# Recognizing a helical antitoxin surface with a nanobody loop

A surface that mixes oily side chains with charged ones poses a double problem: a binder must shield the nonpolar atoms from water while leaving the charges solvated or paired. The VbhA antitoxin domain-containing protein of Rhizobium sp. NFR07 presented such a site, built mostly from helices. Every structure and effect described here was computed, and none rests on a binding measurement.

Target sequence: MTQERRRAVFETILKKTEERGDKFEDDPGFRASVEEWITGTIEISDLWERYRALCRMRQSAKAVIRSKLK

Starting nanobody (VHH): QVQLVESGGGSVQAGGSLRLSCAASGNTSSIDAMGWFRQGPGKEREGVASIIRGSGRTYYTDSVKGRFTISQDNAKNTIYLQMNSLKPEDTAMYFCAGTNLDIELLYFPFAIDYWGRGTQVTVSS

A model of the two together, with the target as the first chain:
């Protein structure tokens, strides 16, 4: 998949997300990773793994807060 | 404008097999990739398998490789999931999904345009 195709795919996903009334992930580190995928520096599986890592970090923070409120 | 209807769910003992179907109706020319997602009790929804309709290329999550097979019958606008060697961990609501993008759907859940209502699969030990 060319850079032009990857960018078109990403822009389509952003449009779909906005049309559903959702907000696409706005973490600056993840947005930089999307650009790495577009330019071919990383593959889609790497991008997805980075997103899952971000989500796990967020869930761990929630779990710590919950345990302190026992 | 697209409707996805799953069927074939049920209860089986571990080691058993099930075959799921998902029939697409409506403006099916707008669907370029389809797939299966599942959500187990207390878990996040996860991708299982997907297929690109034009090329027939398939993708699987690691936990189902060698046990599950996705296939399509484009004349019927239907995809199937053959599930063999079922484990209790496979217990979940299974959802059909579709998109108008020619991509690996398992990695881009935000690209999904259409979801089915789901069919329950229960695997007892």
């Amino acid at each position: 998949m060319t850079q032009e195709r990857r960018r078109a795919v990403f822009e389509t996903i952003l449009k779909k997300t906005e049309e559903r009334g959702d907000k696409f992930e706005d973490d600056p580190g993840f947005r930089a990773s999307v650009e790495e995928w577009i330019t071919g520096t990383i593959e889609i599986s790497d991008l997805w793994e980075r997103y899952r890592a971000l989500c796990r970090m967020r869930q761990s923070a929630k779990a710590v807060i919950r345990s302190k409120l026992k | 404008q697209v409707q996805l209807v799953e069927s074939g769910g049920g209860s089986v003992q571990a080691g058993g097999s099930l075959r799921l179907s998902c029939a697409a109706s409506g403006n099916t020319s707008s669907i370029d990739a389809m797939g299966w997602f599942r959500q187990g009790p207390g878990k996040e929804r996860e991708g299982v398998a997907s297929i690109i309709r034009g090329s027939g290329r398939t993708y699987y999550t690691d936990s189902v490789k060698g046990r599950f097979t996705i296939s399509q019958d484009n004349a019927k606008n239907t995809i199937y999931l053959q599930m063999n060697s079922l484990k209790p961990e496979d217990t979940a609501m299974y959802f059909c999904a579709g998109t108008n993008l020619d991509i690996e759907l398992l990695y881009f859940p935000f690209a999904i345009d259409y979801w089915g209502r789901g069919t329950q699969v229960t695997v007892s030990s």

Residues are numbered sequentially along each chain, not by an antibody scheme. The starting binder engaged the target through its CDR3 loop, at positions 99 to 113. Each candidate was made from the best design so far and compared with it.

## The patch around the target's Ile44 and Trp48

The first candidate combined L106T and F108D, and the modelled interaction got weaker. The binder's Leu106 had made no steady contact, whereas its Phe108 had rested against the target's Ile13, Trp37 and Ile44. No reliable pose emerged. Burying a carboxylate among those nonpolar groups would be costly, although the two substitutions were not separated.

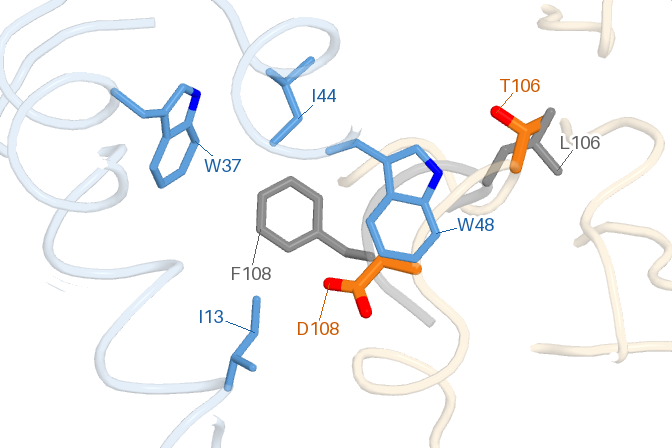
F108D and L106T overlaid on the earlier pose near the target's Ile13, Trp37, Ile44 and Trp48, with old side chains gray, new ones orange and target residues blue. Only one of the repeated predictions is pictured each time, with dashes for its possible hydrogen bonds; some don't hold up in repeat predictions, and the text doesn't count them.

Y107D with A111S was predicted to be harmful. The binder's Tyr107 had covered the target's Ile44, Ser45 and Trp48, while Ala111 had touched target Ile13 and hydrogen-bonded through its backbone to target Lys16. The candidate could not be placed with confidence, perhaps because both nonpolar contacts had been handed to polar groups.

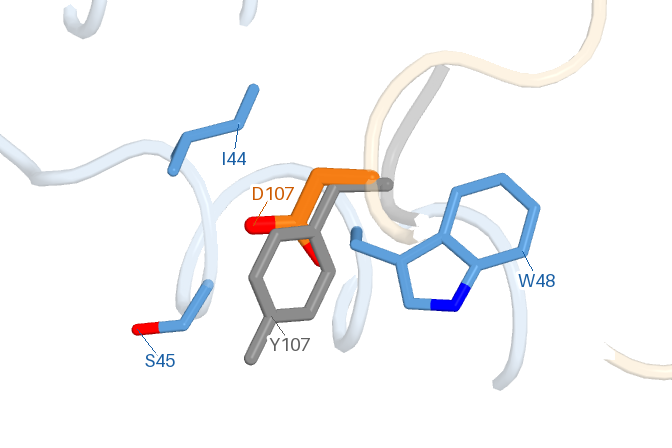
Y107D overlaid on the earlier pose, beside the target's Ile44, Ser45 and Trp48.

F108L was predicted to be harmless but brought no gain, so phenylalanine stayed. Leucine kept the contact with the target's Ile44 and lost those with Ile13 and Trp37. A smaller hydrophobic group apparently sufficed here.

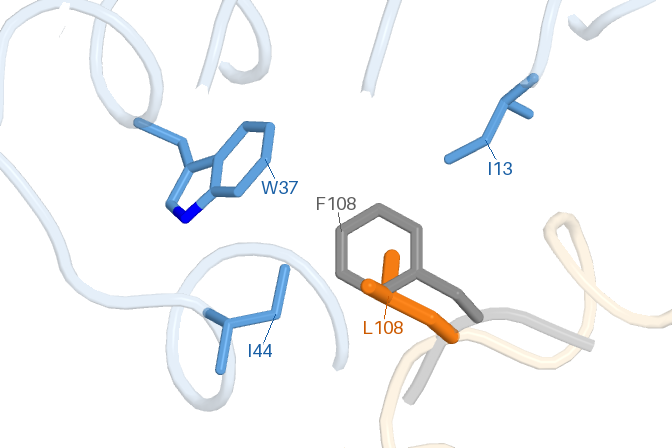
F108L with the target's Ile13, Trp37 and Ile44.

P109R left the modelled interaction about the same and was not kept. The binder's proline had leaned on the target's Trp48, and arginine found no steady partner, which suggested that this contact was dispensable.

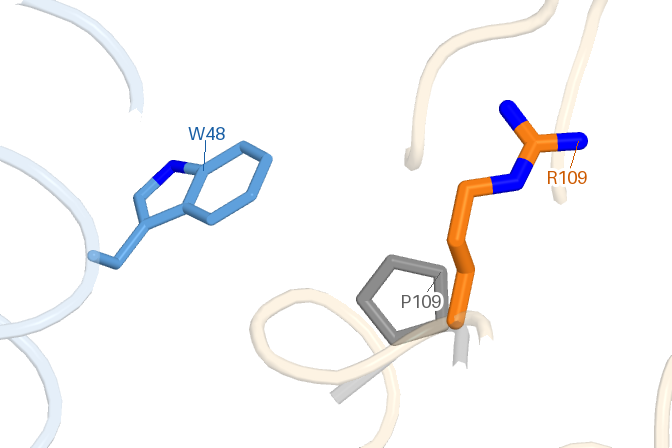
P109R beside the target's Trp48.

## The helix bearing the target's Lys16, and the binder's CDR2

With N100Q and A111D, the modelled interaction weakened. Both original residues had hydrogen-bonded to the target's Lys16, but the candidate had no dependable pose. Although aspartate can pair with lysine, here it would also have put a charge against target Ile13. The longer amide at binder position 100 may have contributed too.

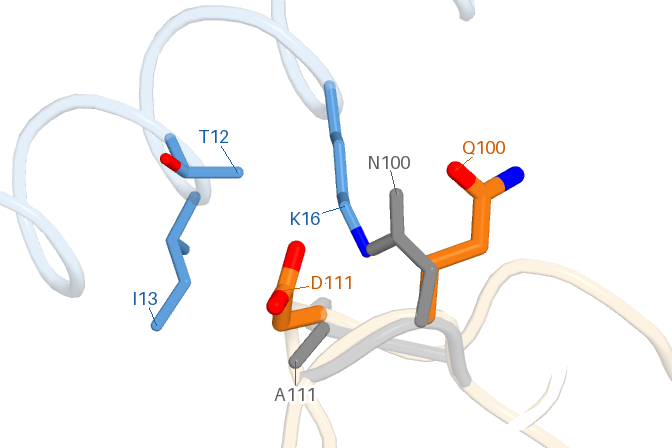
A111D and N100Q overlaid on the earlier pose, near the target's Thr12, Ile13 and Lys16.

G54A, in CDR2, made no appreciable predicted difference, and glycine was retained. It had no steady contact to lose, though the alanine candidate's pose was uncertain, leaving some doubt about the result.

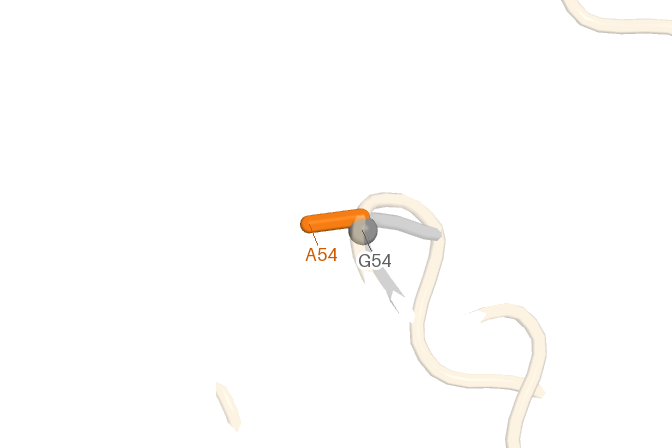
G54A, with no target residue near enough to be drawn.

On its own, A111M was predicted to be harmful. The binder's alanine had set its methyl group against the target's Ile13 and its backbone beside Lys16, and no convincing pose was found with methionine. Since methionine is also nonpolar, lack of room was the likely cause.

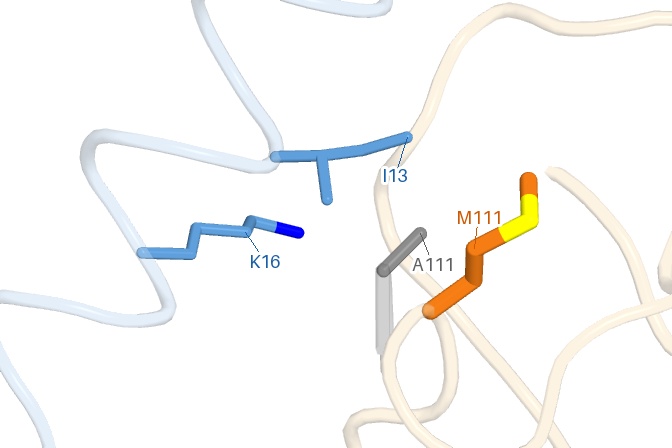
A111M beside the target's Ile13 and Lys16.

L101H weakened the modelled interaction. The binder's Leu101 had lain against the target's Thr12 and Lys16, and histidine left the placement unresolved. Lysine has a hydrocarbon stem beneath its charge, which leucine probably matched better than a polar ring could.

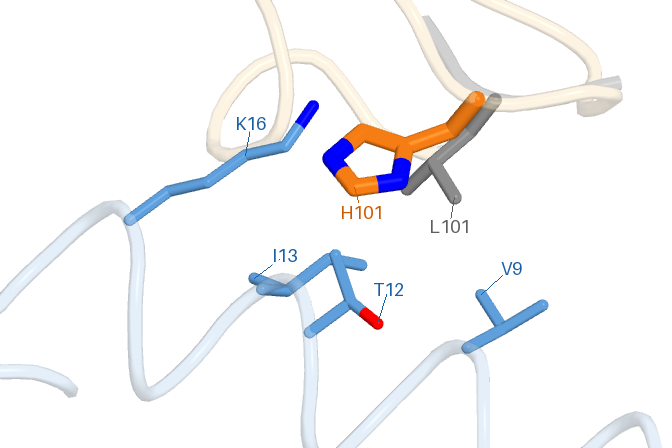
L101H overlaid on the earlier pose, with the target's Val9, Thr12, Ile13 and Lys16.

The pair T99I and Y107G was predicted to be harmful. Isoleucine lacked the hydroxyl of the binder's Thr99, a hydrogen-bond partner of target Lys16, and glycine removed the ring covering target Ile44, Ser45 and Trp48. Either change could have accounted for the absence of a reliable pose.

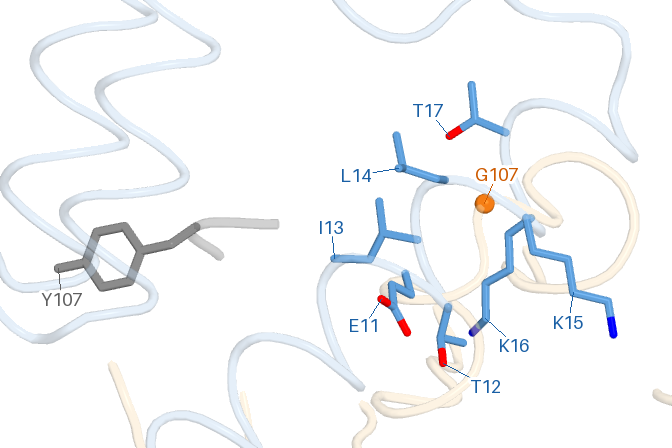
The Y107G candidate overlaid on the earlier pose, with target residues Glu11 through Thr17.

## The target's Arg20 edge and the middle of CDR3

When F110L and I112V were introduced together, the modelled interaction got stronger, and this candidate became the best design so far. Like phenylalanine, the binder's Leu110 touched target Phe24 and made a backbone hydrogen bond to target Arg20. Val112 only grazed Arg20, to which isoleucine had been hydrogen-bonded, and Ala111 lost its bond to target Lys16. These contacts did not explain the gain.

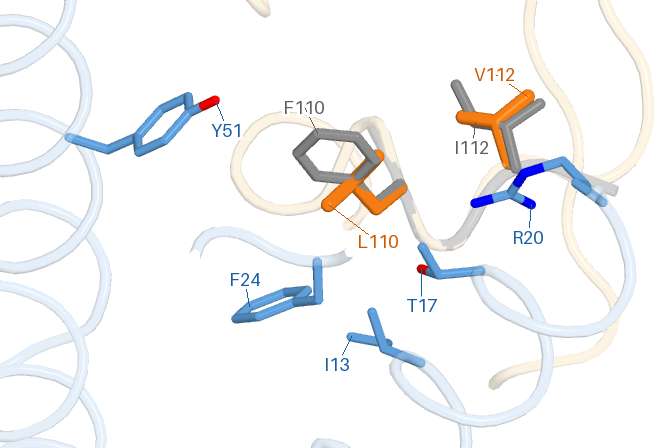
F110L and I112V among the target's Ile13, Thr17, Arg20, Phe24 and Tyr51.

I103L with F108P was predicted to be very harmful. The binder's Ile103 had touched the target's Val9, and Phe108 had spanned Ile13, Trp37 and Ile44. No trustworthy pose remained. Proline both removes the aromatic ring and restricts the backbone, though the reshaped side chain at 103 may also have mattered.

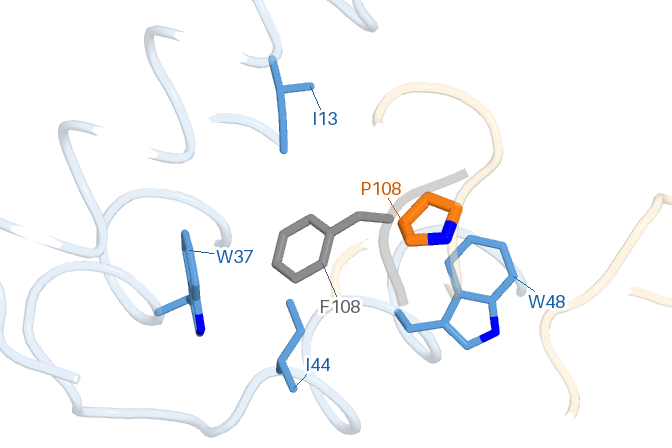
F108P overlaid on the earlier pose, near the target's Ile13, Trp37, Ile44 and Trp48.

The modelled interaction became much weaker with L101Q and A111V, and the pose was uncertain. Glutamine replaced a hydrocarbon contact on the target's Thr12 and Lys16 with a polar group, while valine added bulk beside target Ile13. Both echoed the earlier single substitutions at these positions.

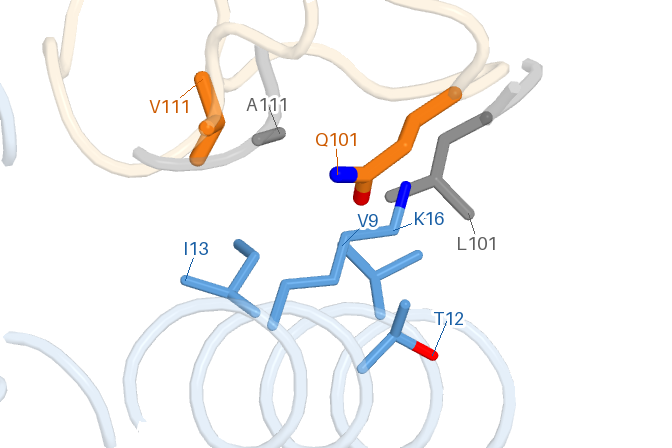
L101Q and A111V with the target's Val9, Thr12, Ile13 and Lys16.

E104Q and Y107L together were predicted to be harmful. The binder shifted: its Leu107 met the target's Phe30, Leu47, Trp48 and Tyr51, whereas tyrosine had lain on Ile44 and Ser45. Binder position 104, which had only brushed target Met1, now reached Trp48, as did binder Tyr59, and binder Asp62 formed salt bridges with target Arg52 and Arg56. However, the binder's Asn100 and Leu101 let go of Lys16, and its Phe108 left Trp37. The new contacts apparently did not repay those losses.

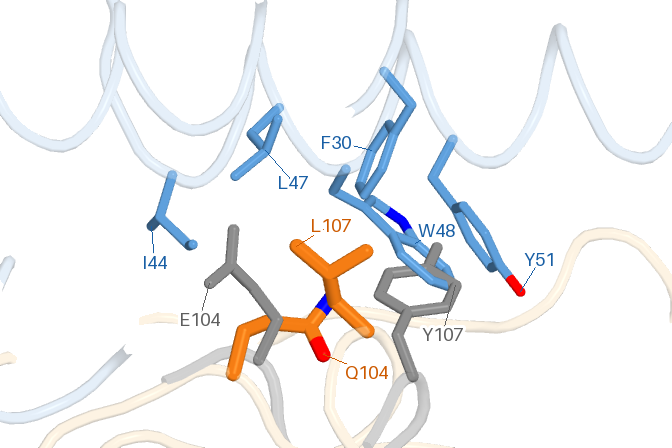
Y107L and E104Q, with the old binder overlaid on the new pose, near the target's Phe30, Ile44, Leu47, Trp48 and Tyr51.

Combining N100W and Y107I greatly weakened the modelled interaction. A bulky indole displaced the amide that had bonded to the target's Lys16, and a branched chain replaced the flat ring over target Ile44 and Ser45. With no dependable pose, their effects could not be told apart.

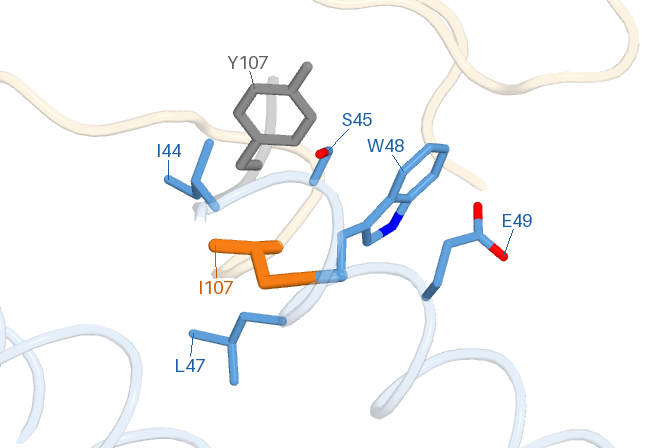
Y107I beside the target's Ile44, Ser45, Leu47, Trp48 and Glu49.

I103V plus V112A was predicted to be strongly harmful. The substitutions shortened one side chain that had touched the target's Val9 and another that had grazed its Arg20. The candidate could not be placed reliably, and such modest contacts hardly explained so large an effect.

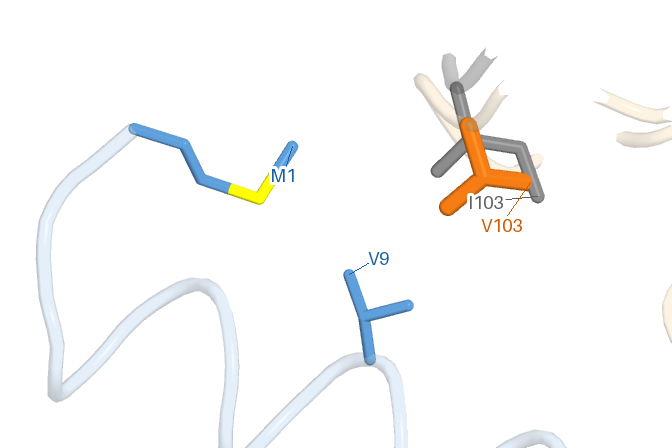
I103V near the target's Met1 and Val9.

## The surface from the target's Val9 to Phe24

F108W strengthened the modelled interaction and was carried forward. Tryptophan kept phenylalanine's contacts with the target's Ile13, Trp37 and Ile44 and extended to Phe24 and Leu47, while the binder's Pro109 came away from target Trp48. Leucine had sufficed here, but the broad indole seemed to fill the hydrophobic patch more completely.

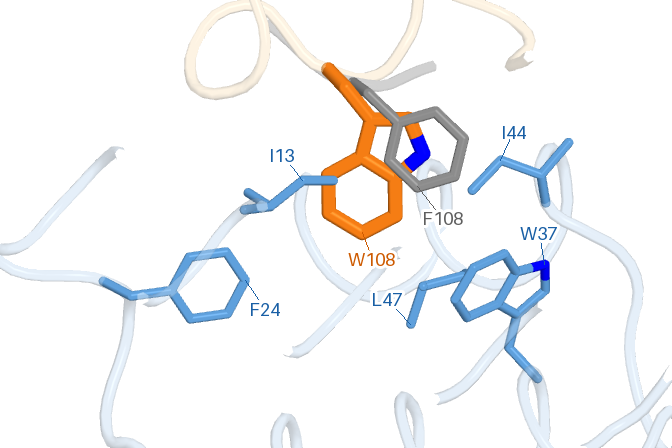
F108W among the target's Ile13, Phe24, Trp37, Ile44 and Leu47.

L106I with L110N was predicted to be helpful, giving a new best design so far. Binder position 106 still had no steady contact. Asn110 gave up leucine's packing against the target's Thr17 and Phe24 but kept the backbone bond to Arg20, and the binder's Ala111 regained its bond to target Lys16. The loop may have settled more favorably, though neither substitution could be credited alone.

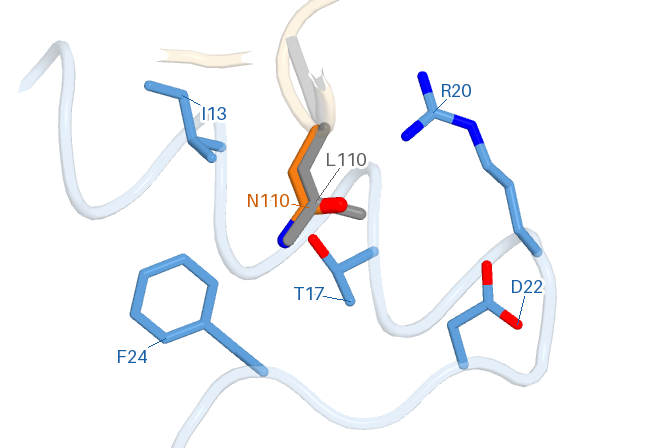
L110N with the target's Ile13, Thr17, Arg20, Asp22 and Phe24.

With I103R, the modelled interaction got far weaker. The binder's isoleucine had packed against the target's Val9, and arginine yielded no credible pose. A long, charged side chain was presumably a poor match for that small nonpolar contact.

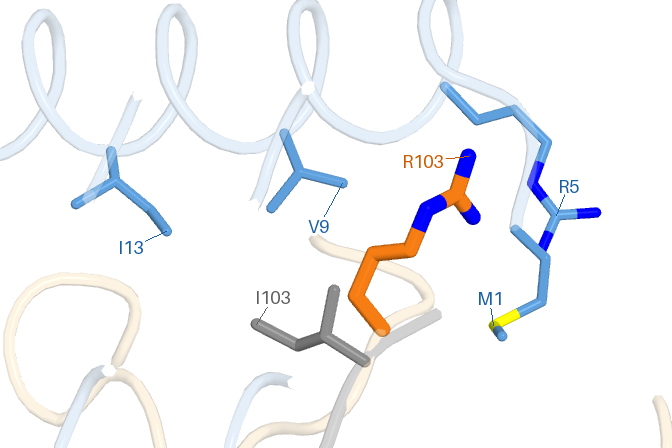
I103R near the target's Met1, Arg5, Val9 and Ile13.

V112K was predicted to be very harmful. Lysine preserved the backbone hydrogen bond that valine by then made to the target's Arg20, and the binder's Glu104 gained a contact with target Ile44. Lost contacts therefore offered no explanation; repulsion between lysine and arginine was one possibility.

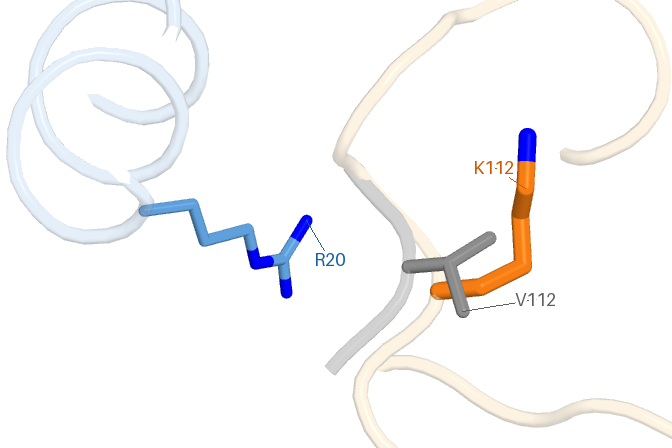
V112K beside the target's Arg20.

## The interface as a whole

The best design overall differed from the start by L106I, F108W, F110N and I112V. Its modelled interaction was much stronger than the starting one, and its interface was predicted with moderate confidence.

Final nanobody: QVQLVESGGGSVQAGGSLRLSCAASGNTSSIDAMGWFRQGPGKEREGVASIIRGSGRTYYTDSVKGRFTISQDNAKNTIYLQMNSLKPEDTAMYFCAGTNLDIELIYWPNAVDYWGRGTQVTVSS

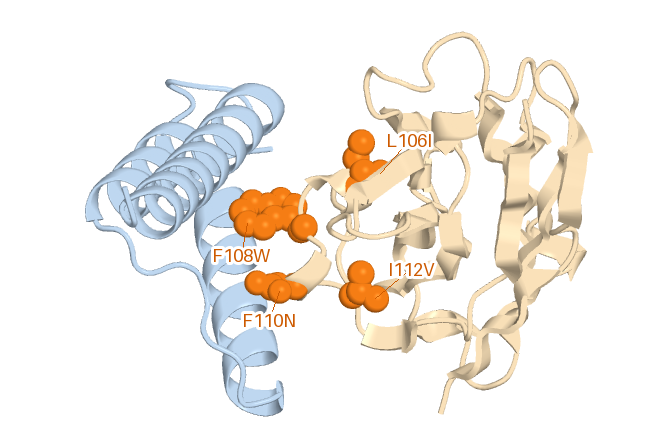
The final complex, with the target pale blue, the binder pale orange and the side chains that differ from the start as orange spheres.

The predictions favored a large aromatic at binder position 108, with tryptophan reaching the target's Phe10, Ile13, Phe24, Trp37, Ile44 and Leu47. Beside it they favored keeping Tyr107 over target Ile44 and Trp48, although that tyrosine was never replaced alone. Along the neighboring helix, the binder's Leu101 and Ile103 supplied aliphatic packing, and position 111 was best left as a small alanine.

The target's charges were met by polar groups: Lys16 by the binder's Asn100, Asp113 and Ala111 backbone, and Arg20 by the backbone at binder positions 110 and 112, where asparagine and valine served. Position 109 was tolerant. The predictions argued against polar groups at 101, bulk at 111, positive charge at 103 or 112 and, less certainly, aspartate or proline at 108.